Side-chain replacements in a minibinder against phage endonuclease I

The target was phage endonuclease I from Alphaproteobacteria.

Target sequence: MRNRFESAVATQLGTNWEYEAIRLTYTVEHTYTPDFIDRDAKVIREAKGHFPAEDRRKMRAVRDANPGWRIIIVLQRPDTRISKRSKTTYAGWCEKNGFEWEAGPS

Starting minibinder sequence: SRRIFERAYRMLDRLERQGPFMKYDFLTLLDKIIDLLEAHAHESGLIKALFRYLDANFSKVDDMSPAKAEAFFERLKRRVKELIRLA

Predicted structure:
Amino acid sequence: MRNRFESAVATQLGTNWEYEAIRLTYTVEHTYTPDFIDRDAKVIREAKGHFPAEDRRKMRAVRDANPGWRIIIVLQRPDTRISKRSKTTYAGWCEKNGFEWEAGPS
Amino acid sequence: SRRIFERAYRMLDRLERQGPFMKYDFLTLLDKIIDLLEAHAHESGLIKALFRYLDANFSKVDDMSPAKAEAFFERLKRRVKELIRLA
């Protein structure tokens, strides 16, 4: 158990109850404000200097929820690796995950 | 020590809990786990062995398909849990 209270609850419930046995999905609505849009063309340009895992997850979720928008990731440093030991760059990640990207100003 | 393997397990478990498996999120986490193990390798032969294994295999995991990388992630999570028991 993760803590003393959960242990106490488990003792009271008995052995028929399973602890952390399954995963269930749920949804939470979030809003996203693009850096730049062309409203008529329905194009987003999102500027990234640092592109950590949480931002990459967000961009996938934004794309999945907004299929009418074309998303272009504007990378300040496209050759930055996603982690110290990885050969995968930010640009490489975009290509492997179906994101359009372009190099931005240094 | 058991404390280091518990930290690594919590990192892996947190990734699994945040949603569908994403190979490149796992690679980012794996790199952090390797750093953690490297920093503590002098403390335990078990830590050193896991560090050496993961460091040697990182590029192979990087080259895996997402499906193969997910299988590796699941095996690693099970192995770390086993190491907690042994430590």

All structures and outcomes described here were predicted by computation, and none was measured.

The first variant carried D35P, in helix 2 of the binder, and ranked worse than the starting design, which remained the current lead. Asp35 had formed salt bridges with the target's Lys84 and Arg85, whereas the proline variant could not be placed reliably on the target. Proline lacks both the charge and a backbone amide hydrogen, so lost attraction or a disturbed helix may have been responsible.

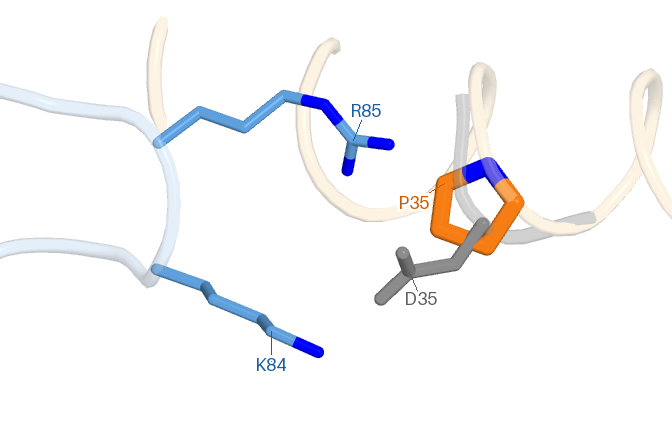
D35P beside target Lys84 and Arg85, with the old side chain gray, the new one orange and target residues blue. Throughout, dashed lines are the polar contacts of just the one model drawn; the text goes by what most predictions agree on, which may be fewer bonds.

With G19M in the loop after helix 1 and D25H in helix 2, the modelled interface deteriorated. Met19 made a backbone hydrogen bond to target Arg57, where glycine had had no stable partner. His25 lay against target Ala53 and hydrogen-bonded to Arg57, replacing the aspartate's salt bridges to Arg56 and Arg57. Losing that charge was a plausible cause, although the replacements were not tested separately.

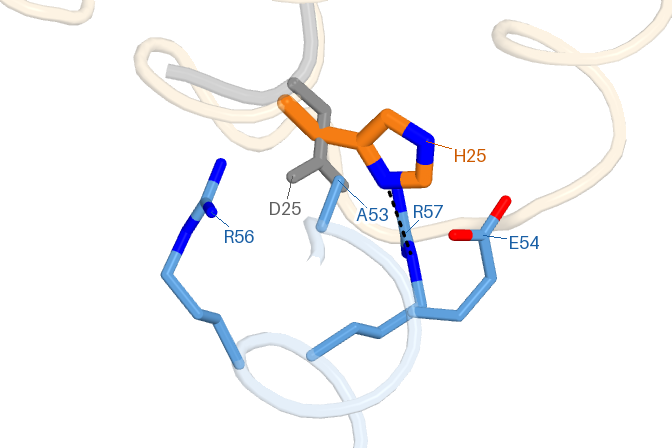
D25H with target Ala53, Glu54, Arg56 and Arg57.

Combining D35E in helix 2 with F58D in helix 3 gave a far worse ranking. Asp35 had paired with target Lys84 and Arg85, and Phe58 had rested against Arg85 and Ser86, but the variant yielded no dependable arrangement of the complex. Exchanging an aromatic ring for a small acid was the more drastic change chemically, though the longer acid at position 35 could also have contributed.

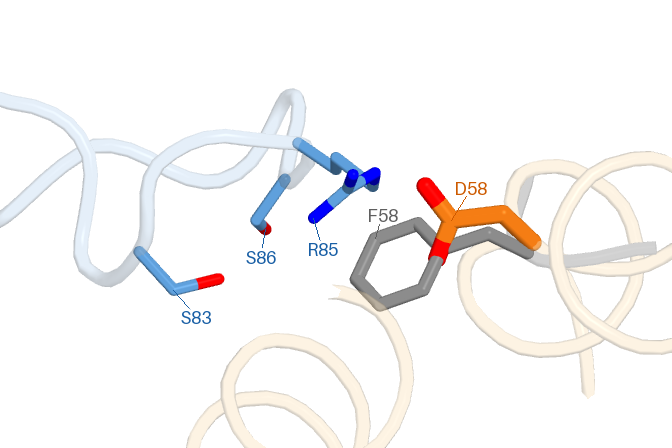
F58D near target Ser83, Arg85 and Ser86, with the variant laid onto the earlier design's pose.

The variant with Q18L in the loop and F58Y in helix 3 ranked better and became the current lead. Leu18 lay against target Arg57, to which glutamine had hydrogen-bonded. Tyr58 preserved the ring's contact with target Arg85 and Ser86 and added a hydrogen bond to Ser83. The gain could have come from the new hydroxyl, from leucine meeting the arginine's nonpolar stem, or from both.

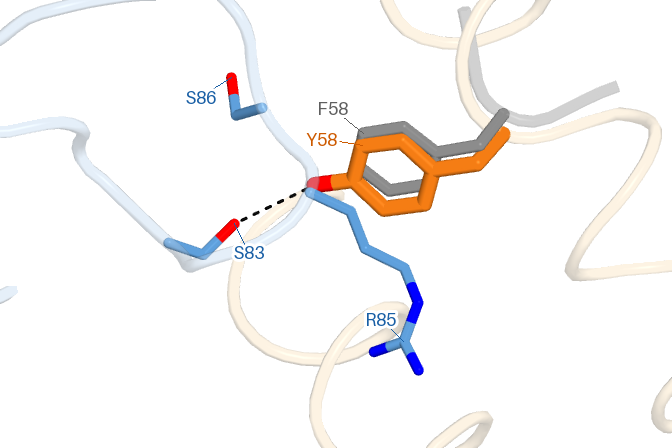
F58Y with target Ser83, Arg85 and Ser86.

After the single replacement D31Q in helix 2, the modelled interface deteriorated sharply. Asp31 had hydrogen-bonded to target Ser83 and the backbone of Lys84 and Arg85, and had formed a salt bridge with Arg85. Glutamine still hydrogen-bonded to Arg85 but lost the charge pairing and the bonds to Ser83 and Lys84. The binder's Glu38 also lost its bridge to Arg85. A short, charged acceptor appeared to suit this target loop.

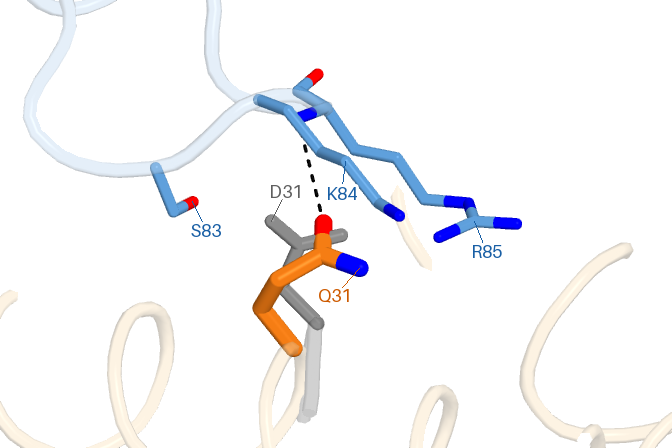
D31Q with target Ser83, Lys84 and Arg85.

Pairing E16S in helix 1 with D31Q also ranked far worse. Glu16 had only grazed target Arg23, while Asp31 had been closely engaged with the target loop, and the variant's position was too uncertain for contacts to be assigned. Since D31Q alone had caused a large decline, it probably sufficed to explain this one.

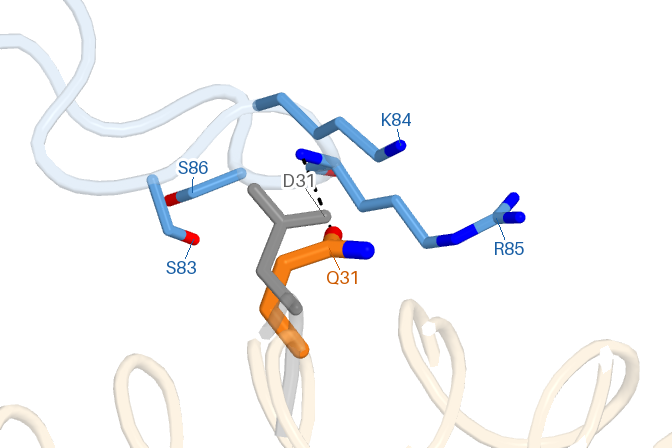
D31Q with the target segment from Ser83 to Ser86.

A variant bearing M22D in the loop and I34P in helix 2 ranked worse. Asp22 turned methionine's contact with target Arg60 into a salt bridge, and Pro34 touched target Arg85 as isoleucine had. The binder's Tyr24 and Asp62 gained packing against target Asn97 and Ser86, respectively, but its Glu38 and Asp55 lost their bridges to Arg85. Proline may have distorted the helix enough to loosen the acidic cluster around that arginine.

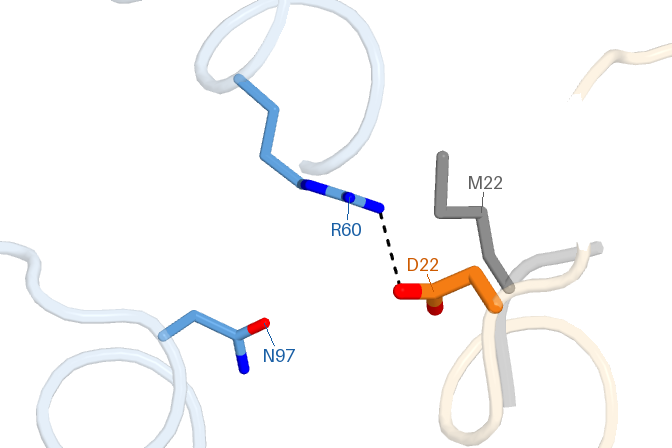
M22D with target Arg60 and Asn97.

With D62E in helix 3, the modelled interface improved, and the replacement was carried forward. Like aspartate, Glu62 hydrogen-bonded to target Ser86, Thr88 and the backbone of Lys87. It also reached the backbone of Thr88 and settled against Ser86, suggesting that the extra methylene let the carboxylate fit the loop more fully.

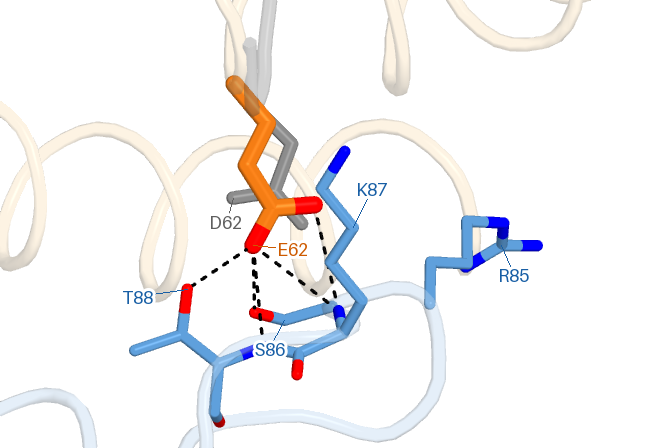
D62E with target Arg85, Ser86, Lys87 and Thr88.

Y24F in helix 2 and E74K in helix 4 together left the ranking essentially unchanged and were not retained. Phe24 covered the same target patch as tyrosine, comprising Ile82, Thr88, Trp93 and Lys96, which suggested that the hydroxyl was dispensable. Glu74 had merely brushed target Arg23, and lysine found no lasting contact.

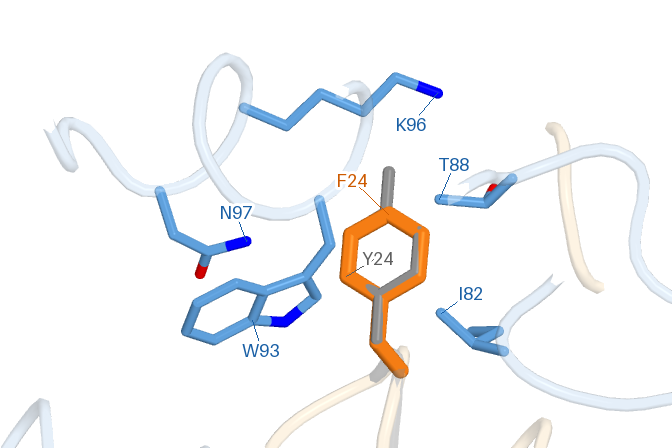
Y24F with target Ile82, Thr88, Trp93 and Lys96.

When D31E in helix 2 was combined with the reversion Y58F in helix 3, the design ranked worse. Glu31 kept the hydrogen bond to target Ser83 and the salt bridge to Arg85, but lost part of aspartate's backbone bonding, including that to Lys84. Phe58 gave up its bond to Ser83, and the binder's Asp25 lost its bridge to target Arg56. An overlong acid, the missing hydroxyl or both could have accounted for the decline.

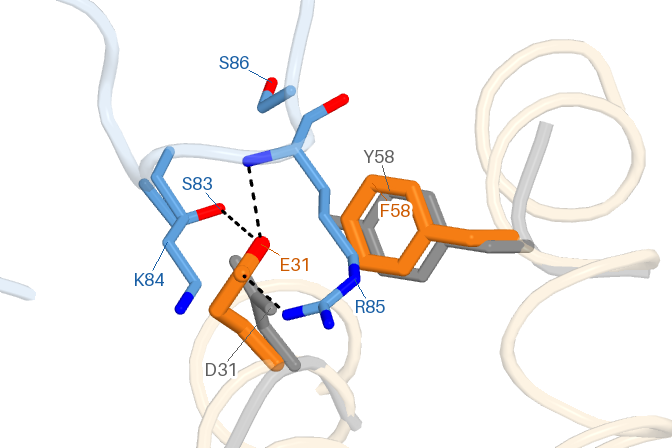
D31E and Y58F with target Ser83, Lys84, Arg85 and Ser86.

D13E in helix 1 and Y24D in helix 2 came next, and the modelled interface deteriorated. Glu13 preserved the salt bridge to target Arg2. Asp24 touched and hydrogen-bonded to target Trp93 but no longer reached Ile82, Thr88 or Lys96, and the bridge from binder Asp25 to target Arg56 disappeared. Removing the ring from this partly nonpolar patch was the likelier cause, consistent with the tolerance of phenylalanine.

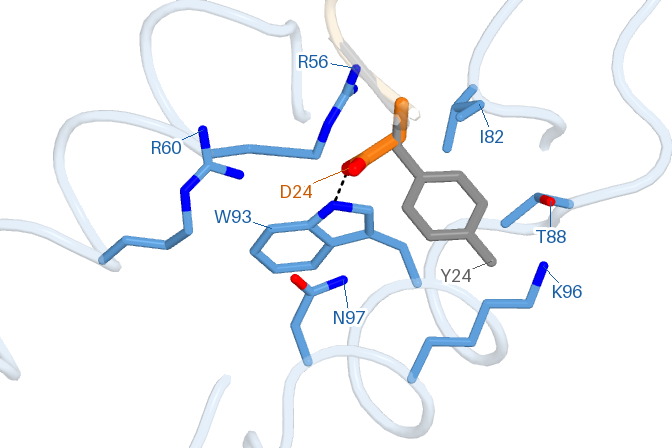
Y24D with target residues including Arg56, Ile82, Thr88, Trp93 and Lys96.

The L46R variant, altered in helix 3, ranked about level with the current lead and was set aside. Neither leucine nor arginine made persistent contact with the target, which probably explained why such a large chemical change mattered so little.

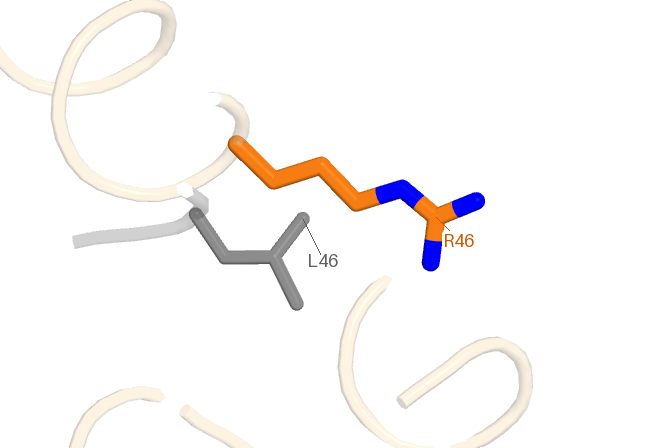
L46R, with no target residue close enough to be drawn.

Introducing E16Q in helix 1 and G19Q in the loop improved the modelled interface, and both joined the current lead. Gln16 stayed against target Arg23, with a hydrogen bond replacing the salt bridge that glutamate had by then formed. Gln19 gained a backbone hydrogen bond to target Arg57 that glycine had lacked. Binder Thr28 also met target Ala53, while binder Asp25 lost its bridge to Arg56. Neither replacement could be credited alone, and Met19 had made a similar bond in a variant that ranked worse.

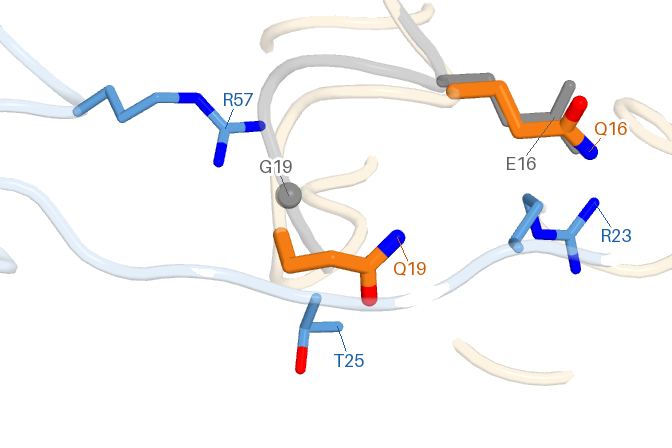
E16Q and G19Q with target Arg23, Thr25 and Arg57.

D55E, in helix 3, made no appreciable difference to the ranking and was not kept. Asp55 had formed a salt bridge with target Arg85, whereas glutamate made only marginal contact. The binder's other acids around that arginine may have made this bridge expendable.

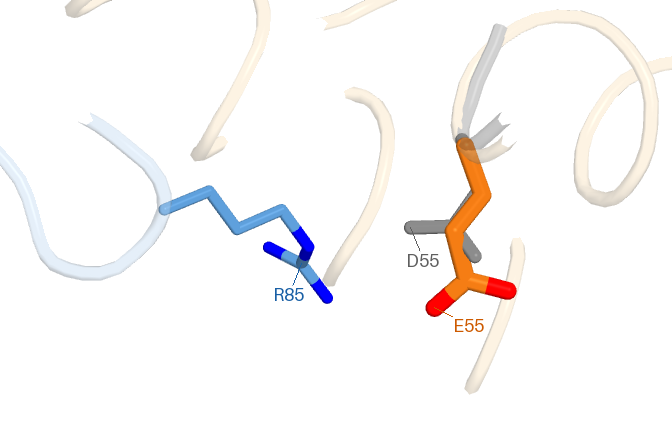
D55E with target Arg85.

The combination of L15F in helix 1 and Q19S in the loop ranked worse. Leu15 had lightly touched target Arg57, and phenylalanine had no consistent partner. Ser19 lost the backbone bond to Arg57 and only skimmed target Thr25, although binder Asp25 regained its bridge to target Arg56. The lost bond may have mattered, but an effect of the bulkier residue 15 could not be excluded.

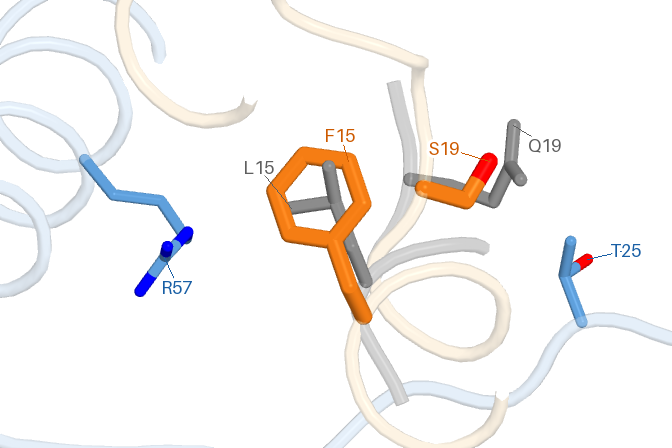
Q19S and L15F with target Thr25 and Arg57.

With L27Q in helix 2, the design ranked far worse. Leu27 had made only glancing contact with target Ser83, yet the variant could not be positioned with any certainty. The contacts did not explain this result; leucine may have supported the packing of the binder's own helices.

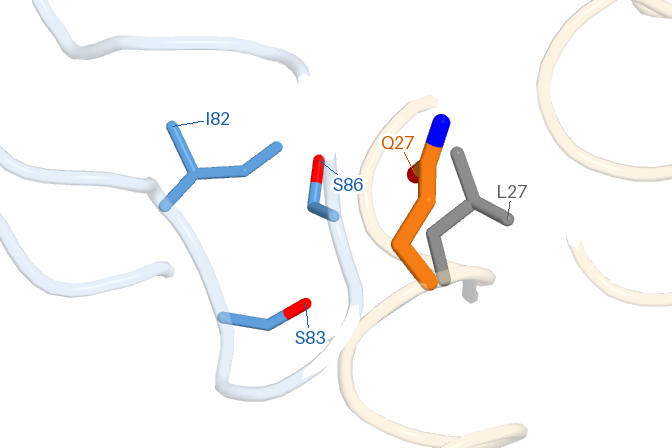
L27Q with target Ile82, Ser83 and Ser86.

The best design overall carried E16Q, Q18L, G19Q, F58Y and D62E. It ranked far better than the starting design, and its interface was predicted with confidence.

Final minibinder sequence: SRRIFERAYRMLDRLQRLQPFMKYDFLTLLDKIIDLLEAHAHESGLIKALFRYLDANYSKVEDMSPAKAEAFFERLKRRVKELIRLA

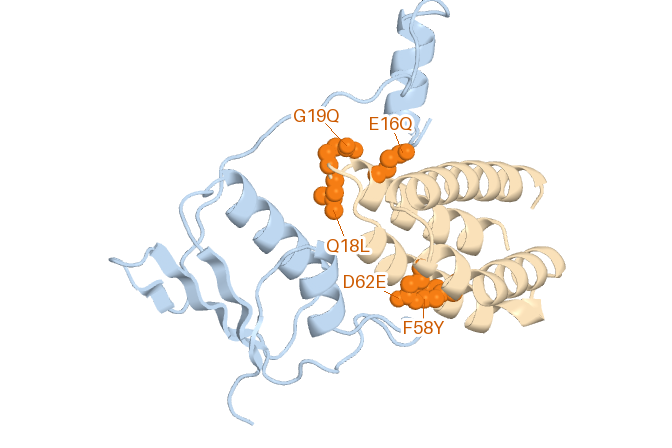
The final complex, with the target pale blue, the binder pale orange and side chains that differ from the start as orange spheres.

Taken together, the predictions favored an acidic binder surface fitted around the target's basic loop from Ser83 to Thr88. Binder Asp31 was central, with Asp35, Glu38 and Asp55 also pairing with target Arg85, and Asp63 with target Lys87. The preferred length depended on position: glutamate ranked better at 62, whereas aspartate appeared preferable at 31, although glutamate was tried there only alongside another replacement. Aromatic rings were favored at binder position 24, against the patch around target Trp93, and at 58, where tyrosine could also bond to target Ser83.

Around target Arg57, the favored design offered Leu18, backbone hydrogen bonds from Gln19 and Pro20, and an acid at position 25, while its Gln16 met target Arg23. The evidence for this region came from paired replacements. The predictions argued against neutralizing the binder's Asp31, placing proline in helix 2, exchanging either interface ring for aspartate, or substituting polar glutamine for Leu27, even though that leucine scarcely reached the target.